The target is a cupin domain-containing protein from an Acidimicrobiia bacterium.

Target sequence: MPVIRLEEMPEIAQTGPGLDTIIMKKVIGSSKSDPSFTGPDDTSSLSITHVRVWGQLRRTICNESDRVLFIVEGGGVALVGYEPPQGFKSGDFILIPKGTPYECEGDFTYLVINSPAYREGTDFPA

Starting binder sequence: GKKEKLKENMYDFIRLMLGKIKRIIRRAEYLVEELKEGGLSPEEKKEKIEEFLEEAIKEIEKMIQLERQFKIYLEEKLKQ

Computed backbone of the complex, before any changes:
């Protein structure tokens, strides 16, 4: 069945004491390149992860994939490359070309779409 | 136009700074509760305080760096 139900995807949480909350559900991706992807359909051409954030996404860079963040709900501020801070809200798209460092912070939910699919070990602190 | 976009950039910058300040405060409040709960040795309490201070200082240094960059950006745009 090509319909993938978000509520059936396993949660992957990154939470520390007094720290921000990041909860991911990996919906589309490659189990070959990303061992934590256990979704029903498997592809290397793109990945989609649903992410809930209360706090910050620390500055990171990926040299392999272009990324788009589609903001499902909430809002925050993004720093993409060396552009000035830009606020975002529900319905907004944030383009992050491969090799572009970025960070976000706020109280929001988004879909991260990578092309090609996310590969474990390709996100580095920037 | 251009002036309206610069105002939006200023609001977004202020919003970013406020967010960082609020997170430092939240972490401080969490630390205080952890220290009150008991079960931590004096050495463990010291370690947690030092970890908080290190992270808070890094965040403040980032805020100063961002302010300097944003000030330059605004000055350049106001000249155009």

Nothing here has been measured: all structures and effects on binding are model predictions.

## Round 1: R27H, K62Y

R27, on the binder's first helix, sits near the like-charged target R58, while K62, on the second helix, forms a salt bridge with target E103. With R27H and K62Y, the variant is predicted to bind more strongly than the starting design and becomes the reference, the design on which further changes are made.

H27 rests against target P17 and L19, and Y62 lies against target E103 and hydrogen-bonds to it. Relief of charge repulsion and the tyrosine's fit may both contribute.

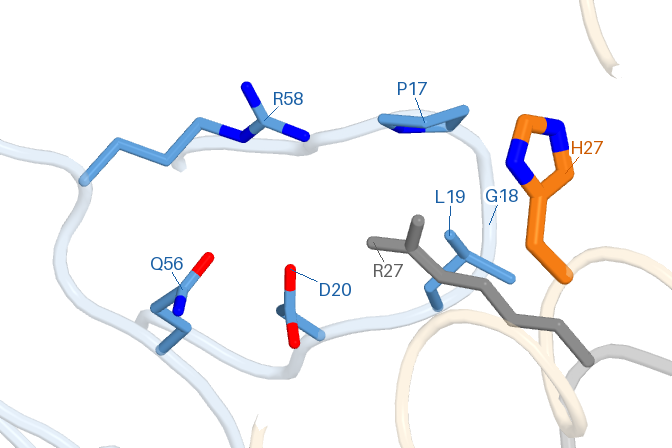
R27H, with the old side chain in gray, the new one in orange, and target residues including P17, L19 and R58 in blue. These views use one predicted model apiece and draw its polar contacts as dashes; the text counts only contacts that most of the models share.

## Round 2: K45A, E51A

K45 and E51, both on the binder's second helix, have no lasting contact with the target. With alanine at both, predicted affinity is maintained, and the reference stays as it is. Neither alanine reaches the target, which suggests that these charges matter little to the interface.

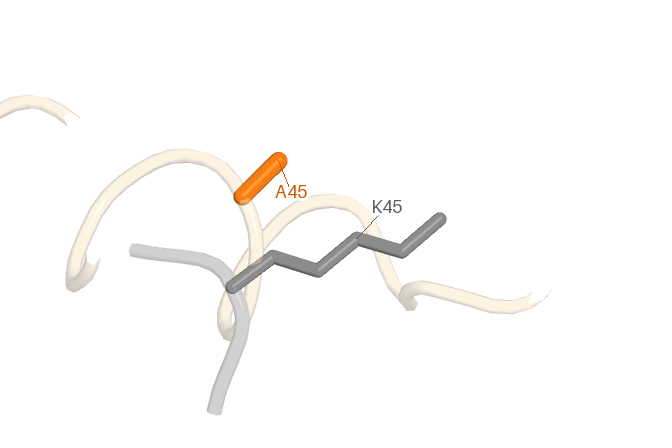
K45A, with no target residue near enough to draw.

## Round 3: Y30H, Y62K, L66R

Binder Y30 touches target G18, Y62 hydrogen-bonds to target E103, and L66 lies against target L79. For Y30H, Y62K and L66R together, the prediction is weakened binding, and the changes are dropped.

H30 meets target L19, and R66 keeps the L79 contact while forming a salt bridge with target E103. However, K62 now sits near target R58, and R66 near target R59. Repulsion from these arginines may outweigh the attraction of the glutamate.

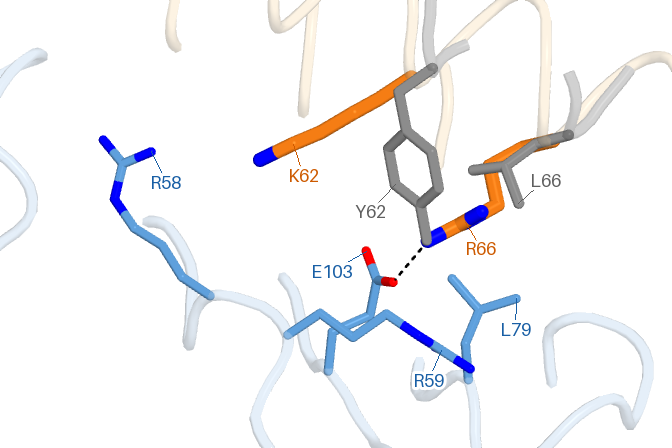
L66R and Y62K with target R58, R59, L79 and E103.

## Round 4: R15S, Y62N, F70M

Binder R15 hydrogen-bonds to the backbone of target G76 and leans on V77, Y62 engages target E103, and F70 touches target P85. Carrying R15S, Y62N and F70M, the modelled complex appears less stable than the reference.

S15 only grazes target V77, M70 only grazes target P84 and P85, and N62 has no steady partner. Smaller side chains probably leave too little contact, though the cost cannot be assigned to any one of them.

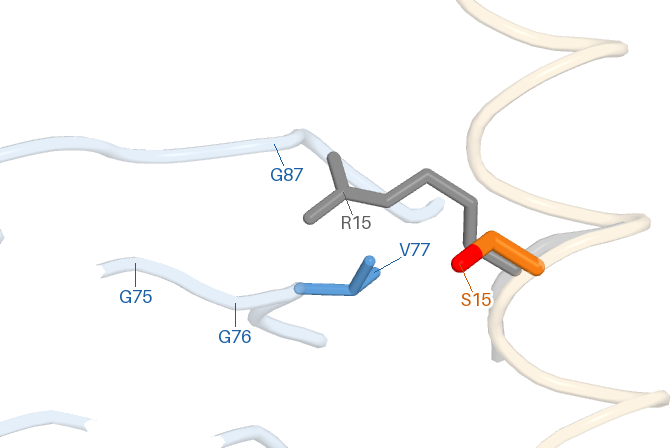
R15S with target G75, G76, V77 and G87.

## Round 5: R23V, R26N, L66T

On the binder's first helix, R23 and R26 form salt bridges with target D20 and touch target Q56 and W54, respectively. Binder L66 covers target L79. The variant with all three replaced is predicted to bind far less strongly than the reference.

The binder cannot be placed reliably on the target, so there are no new contacts to interpret. Removing both arginines from beside the acidic loop residue D20 is one plausible cause.

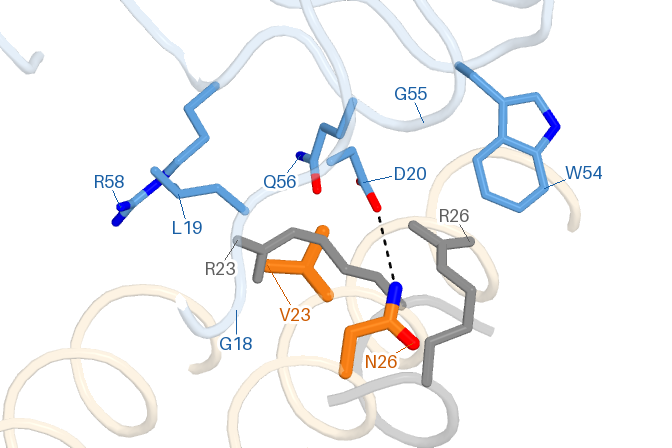
R23V and R26N with target residues including D20, W54 and Q56.

## Round 6: R15H, R23A, E55R

Binder R15 bonds to the target G76 backbone, R23 pairs with target D20, and E55, on the second helix, pairs with target R58. With R15H, R23A and E55R, predicted affinity decreases.

H15 still touches target V77 and A23 still touches target Q56, but their predecessors' hydrogen bond and salt bridge are gone. R55 faces target R58 with a like charge. A poorer electrostatic match is the likely reason.

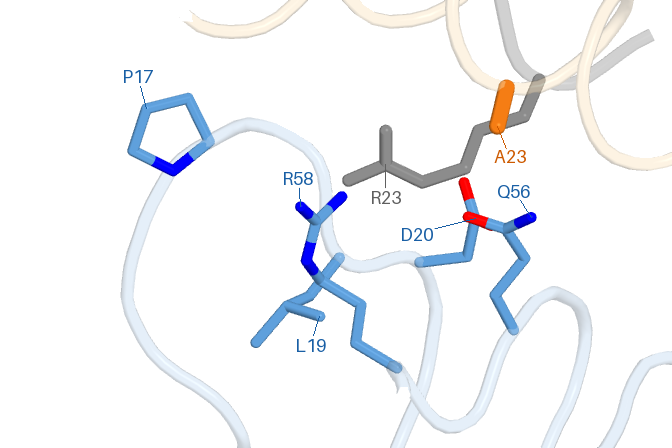
R23A with target residues including D20, Q56 and R58.

## Round 7: G19L, K36V, K45A

Binder G19, midway along the first helix, has no side chain and only brushes target E105, while K36 and K45 have no steady target partners. For G19L, K36V and K45A, the prediction is greatly improved binding. All three changes carry forward into the new reference.

Binder L19 now nestles against target G76, V77, E105 and G106, and the neighbouring binder L16 and K20 gain contacts too. The target's glycines probably leave room on these strands for a bulky nonpolar side chain, and leucine also favors a helix more than glycine does. G19L is not tested alone, although V36 and A45 remain away from the target.

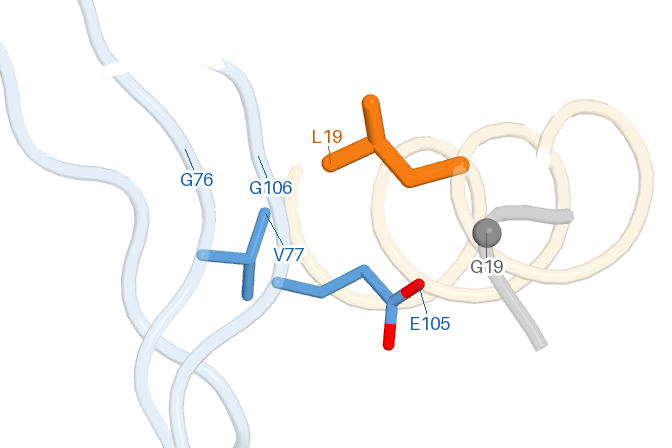
G19L with target G76, V77, E105 and G106.

## Round 8: D12V, K20Y, Y62H

Binder D12 touches target Q86 and hydrogen-bonds to the G87 backbone. Binder K20 forms salt bridges with target E103 and E105, and Y62 also engages E103. Carrying D12V, K20Y and Y62H, the modelled complex appears far less stable than the reference.

No trustworthy arrangement of the two chains emerges. Losing the lysine between the glutamates may be costly, but the other changes also disturb polar contacts.

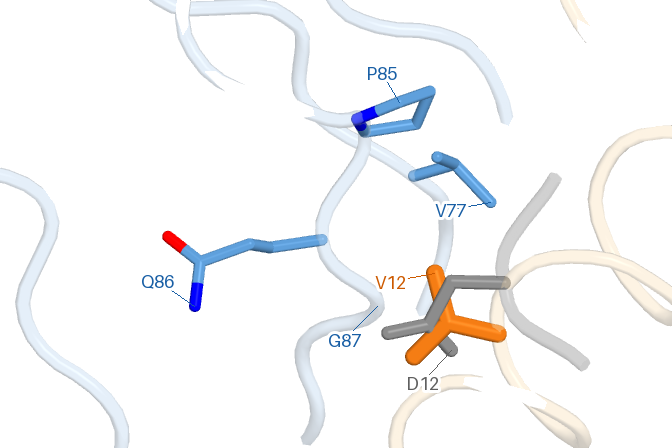
D12V with target V77, P85, Q86 and G87.

## Round 9: R15L, Y30Q

Binder R15 lies over target G76 and V77, bonding to the G76 backbone, and Y30 rests on target L19. The R15L, Y30Q variant is predicted to bind about as strongly as the reference and is not kept.

L15 retains target V77 without the hydrogen bond, and Q30 just brushes target G18. Neither that bond nor the aromatic ring at binder position 30 seems essential.

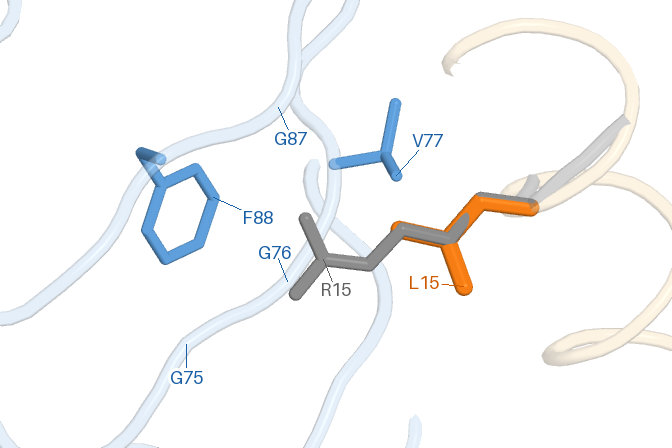
R15L with target residues including G76, V77 and G87.

## Round 10: Y30Q, E75Q

Y30Q again removes the ring that meets target L19, this time alongside E75Q, at a second-helix position off the interface. Predicted affinity is maintained. Q30 skims target G18 and L19, and Q75 finds no partner, supporting the idea that binder position 30 is peripheral.

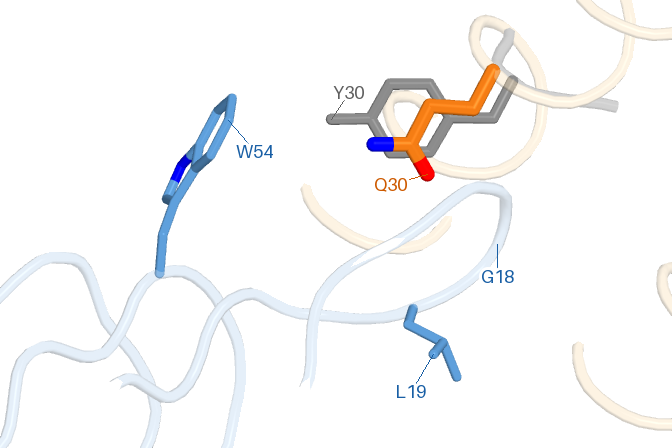
Y30Q with target G18, L19 and W54.

## Round 11: R23H, Y73L

In the current reference, binder R23 runs along target G55 and Q56 and forms a salt bridge with E105. Binder Y73 sits against target P84. For R23H and Y73L, the prediction is weakened binding.

H23 keeps target Q56 and hydrogen-bonds to target D20 but no longer reaches E105, while L73 still meets target P84. A shorter, mostly neutral histidine may be a poor substitute for arginine here, although Y73L could share the cost.

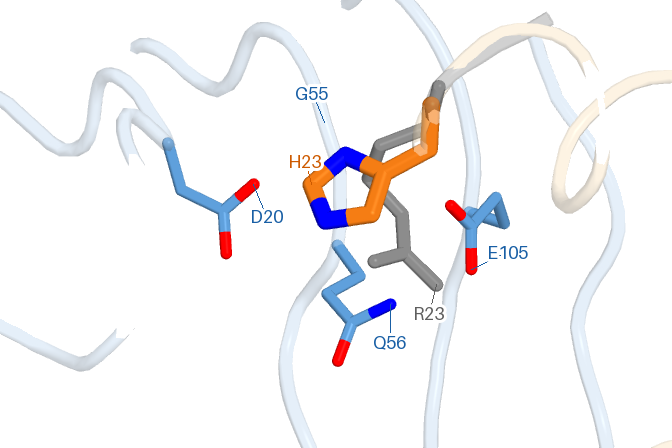
R23H with target D20, G55, Q56 and E105.

## Round 12: E47R, E55N, I72A

Of these positions on the binder's second helix, only E55 touches the target, and only lightly, at R58. Carrying E47R, E55N and I72A, the modelled complex appears as stable as the reference. None of the new residues holds a contact, and there was probably little to lose.

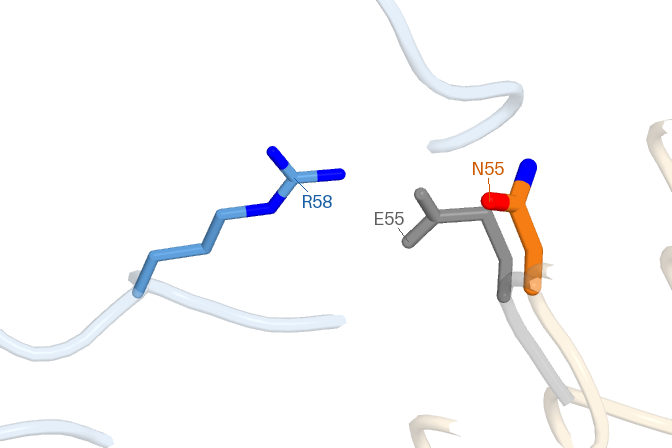
E55N with target R58.

## Round 13: L16M, R26S, L66R

Binder L16 sits among target V77, L79, P85 and E105. Binder R26 pairs with target D20 and leans on W54, and L66 meets target L79. The variant with all three changes is predicted to bind less strongly than the reference.

M16 keeps the nonpolar contacts but loses target E105. S26 gives up the salt bridge and hardly reaches target W54, and R66 again approaches target R59. The lost pairing and added repulsion are both plausible causes.

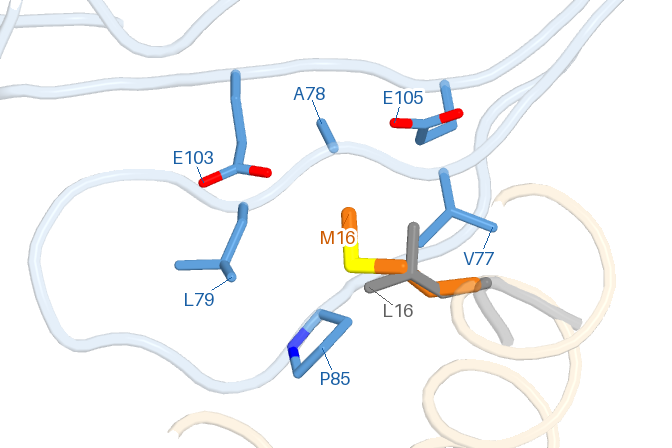
L16M with target residues including V77, L79, P85 and E105.

## Round 14: R15L, A28L

R15L again replaces the arginine bonded to the target G76 backbone, now with A28L at a first-helix position that has no target partner. Predicted affinity is maintained.

L15 touches target V77, and L28 stays clear. As in round 9, binder L19 loses contact with target V77 and G106, a rearrangement the interface appears to tolerate.

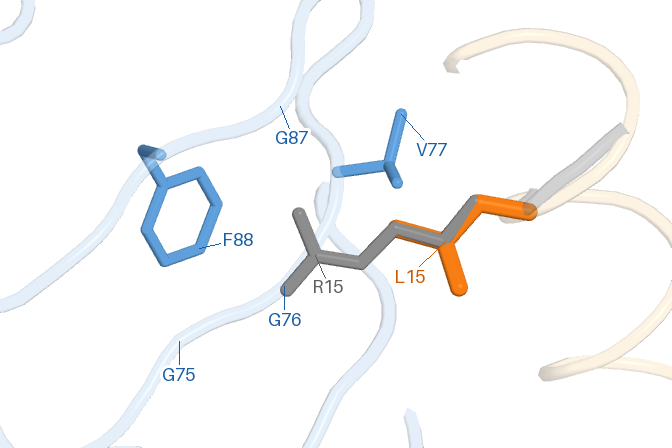
R15L with target G75, G76, V77, G87 and F88.

## Round 15: F13L, Y62I

Binder F13 grazes target P85, and Y62 holds target E103 through close contact and a hydrogen bond. For F13L and Y62I, the prediction is weakened binding.

L13 settles more closely on target P85, but I62 makes no steady contact, and binder K20 loses its salt bridge to target E103. Isoleucine has neither tyrosine's reach nor its hydroxyl, so a looser hold on E103 is a likely explanation.

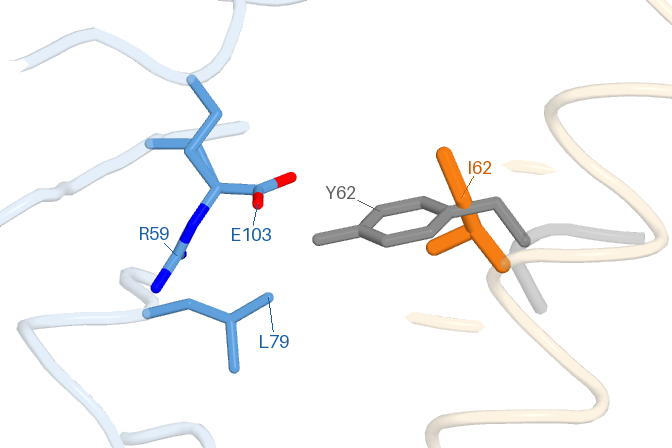
Y62I with target R59, L79 and E103.

## Round 16: F13H, Y30Q

Both changes replace aromatic residues on the binder's first helix: F13, in light contact with target P85, and Y30, against target L19. Carrying F13H and Y30Q, the modelled complex appears as stable as the reference.

H13 brushes target P85, and Q30 brushes target G18 and L19. Both positions seem able to accept polar residues.

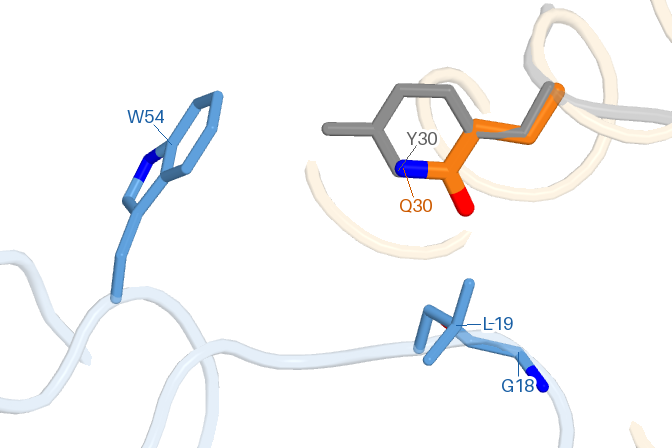
Y30Q beside target G18, L19 and W54.

## Round 17: E55N, K58A

Binder E55 has only a glancing contact with target R58, and binder K58 has no steady one. The E55N, K58A variant is predicted to bind about as strongly as the reference.

Neither new residue engages the target. Removing the charge at binder position 55 seems harmless in this reference, as in round 12.

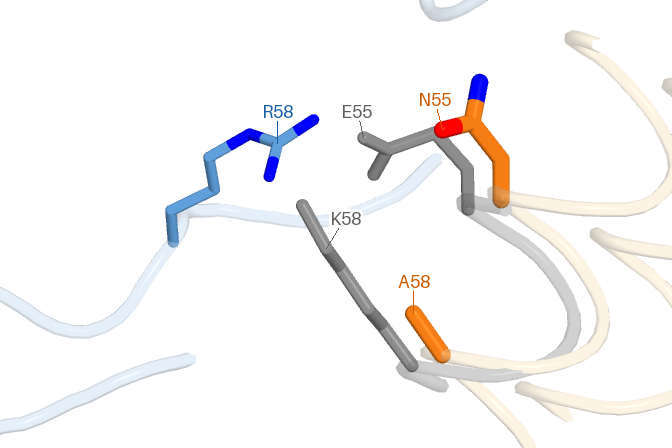
E55N and K58A with target R58.

## Round 18: D12T, R15K, E59D

Binder D12 and R15 hydrogen-bond to the target backbone at G87 and G76, and E59 lies near the like-charged target E105. With D12T, R15K and E59D, predicted affinity is maintained.

T12 fits against target V77, P85 and Q86, K15 keeps target V77, and D59 skims target Q56. Added packing and reduced repulsion may offset the lost hydrogen bonds. Binder R23 also moves its salt bridge from target E105 to D20.

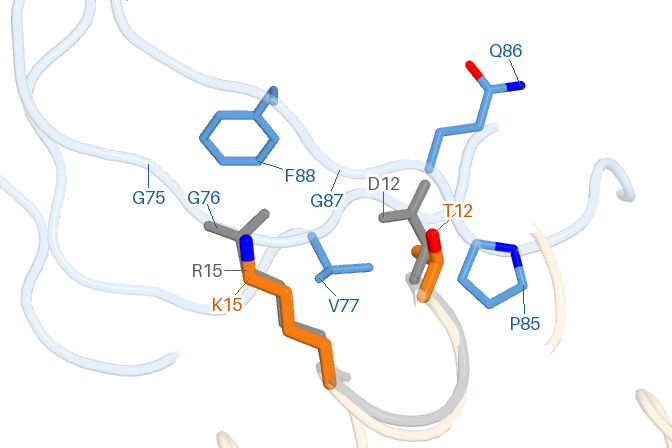
D12T and R15K with target residues including G76, V77, P85, Q86 and G87.

## Round 19: E55D, Y62Q, L66Y

Along the binder's second helix, E55 brushes target R58, Y62 bonds to target E103, and L66 rests on target L79. For E55D, Y62Q and L66Y, the prediction is weakened binding.

D55 and Q62 have no steady partners. Y66 keeps target L79 and takes over a hydrogen bond to E103, while binder L16 loses target E105. A tyrosine at position 66 apparently does not make up for the one lost at 62, at least in this combination.

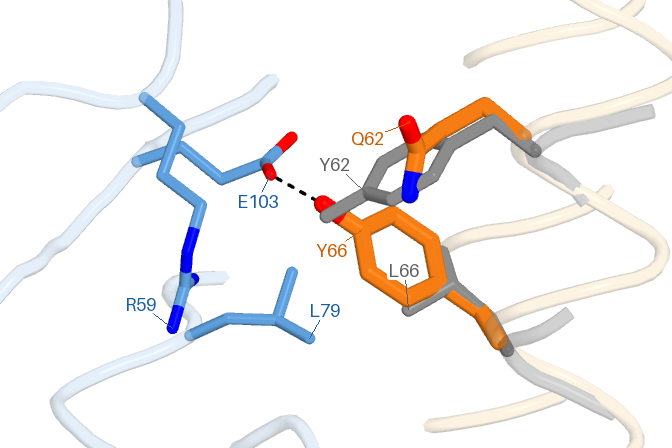
L66Y and Y62Q with target R59, L79 and E103.

## The best design and what the target favors

The best design is the reference from round 7, which carries G19L, R27H, K36V, K45A and K62Y. It is predicted to bind far more strongly than the starting design, and its interface is modelled with confidence.

Final binder sequence: GKKEKLKENMYDFIRLMLLKIKRIIRHAEYLVEELVEGGLSPEEAKEKIEEFLEEAIKEIEYMIQLERQFKIYLEEKLKQ

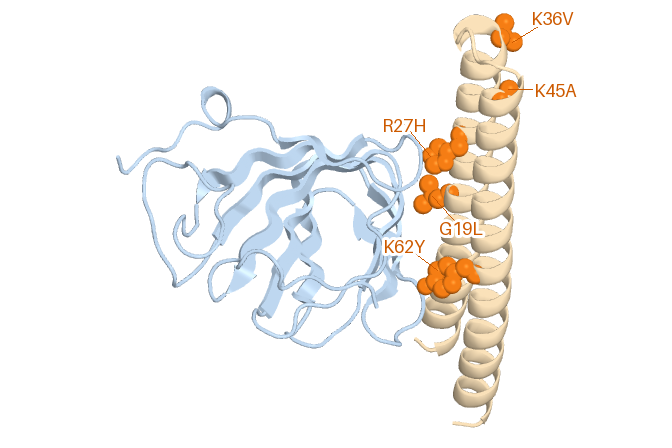
The whole final complex, with the target in pale blue, the binder in pale orange, and side chains that differ from the start as orange spheres.

The predictions favor a nonpolar center, with leucines at binder positions 16, 19 and 66 covering the target strands around G76, V77, L79 and G106. Beside it, they favor long, positively charged side chains at binder positions 20, 23 and 26, paired with target E103, E105 and D20. Tyrosine is favored at binder position 62, where it reaches target E103 without bringing a positive charge toward R58, and histidine suits position 27, against target L19 and D20. Every round that replaces binder R23, Y62 or L66 fares worse, but changes always come in groups, so these individual roles are inferences.

The edges allow more freedom. Predicted binding holds with threonine at binder position 12, histidine at 13, leucine or lysine at 15, glutamine at 30 and asparagine at 55. The predictions argue against leaving binder position 19 without a side chain, shortening the residues that reach the target's acidic groups, and adding positive charge at binder positions 55, 62 or 66, next to target R58 and R59.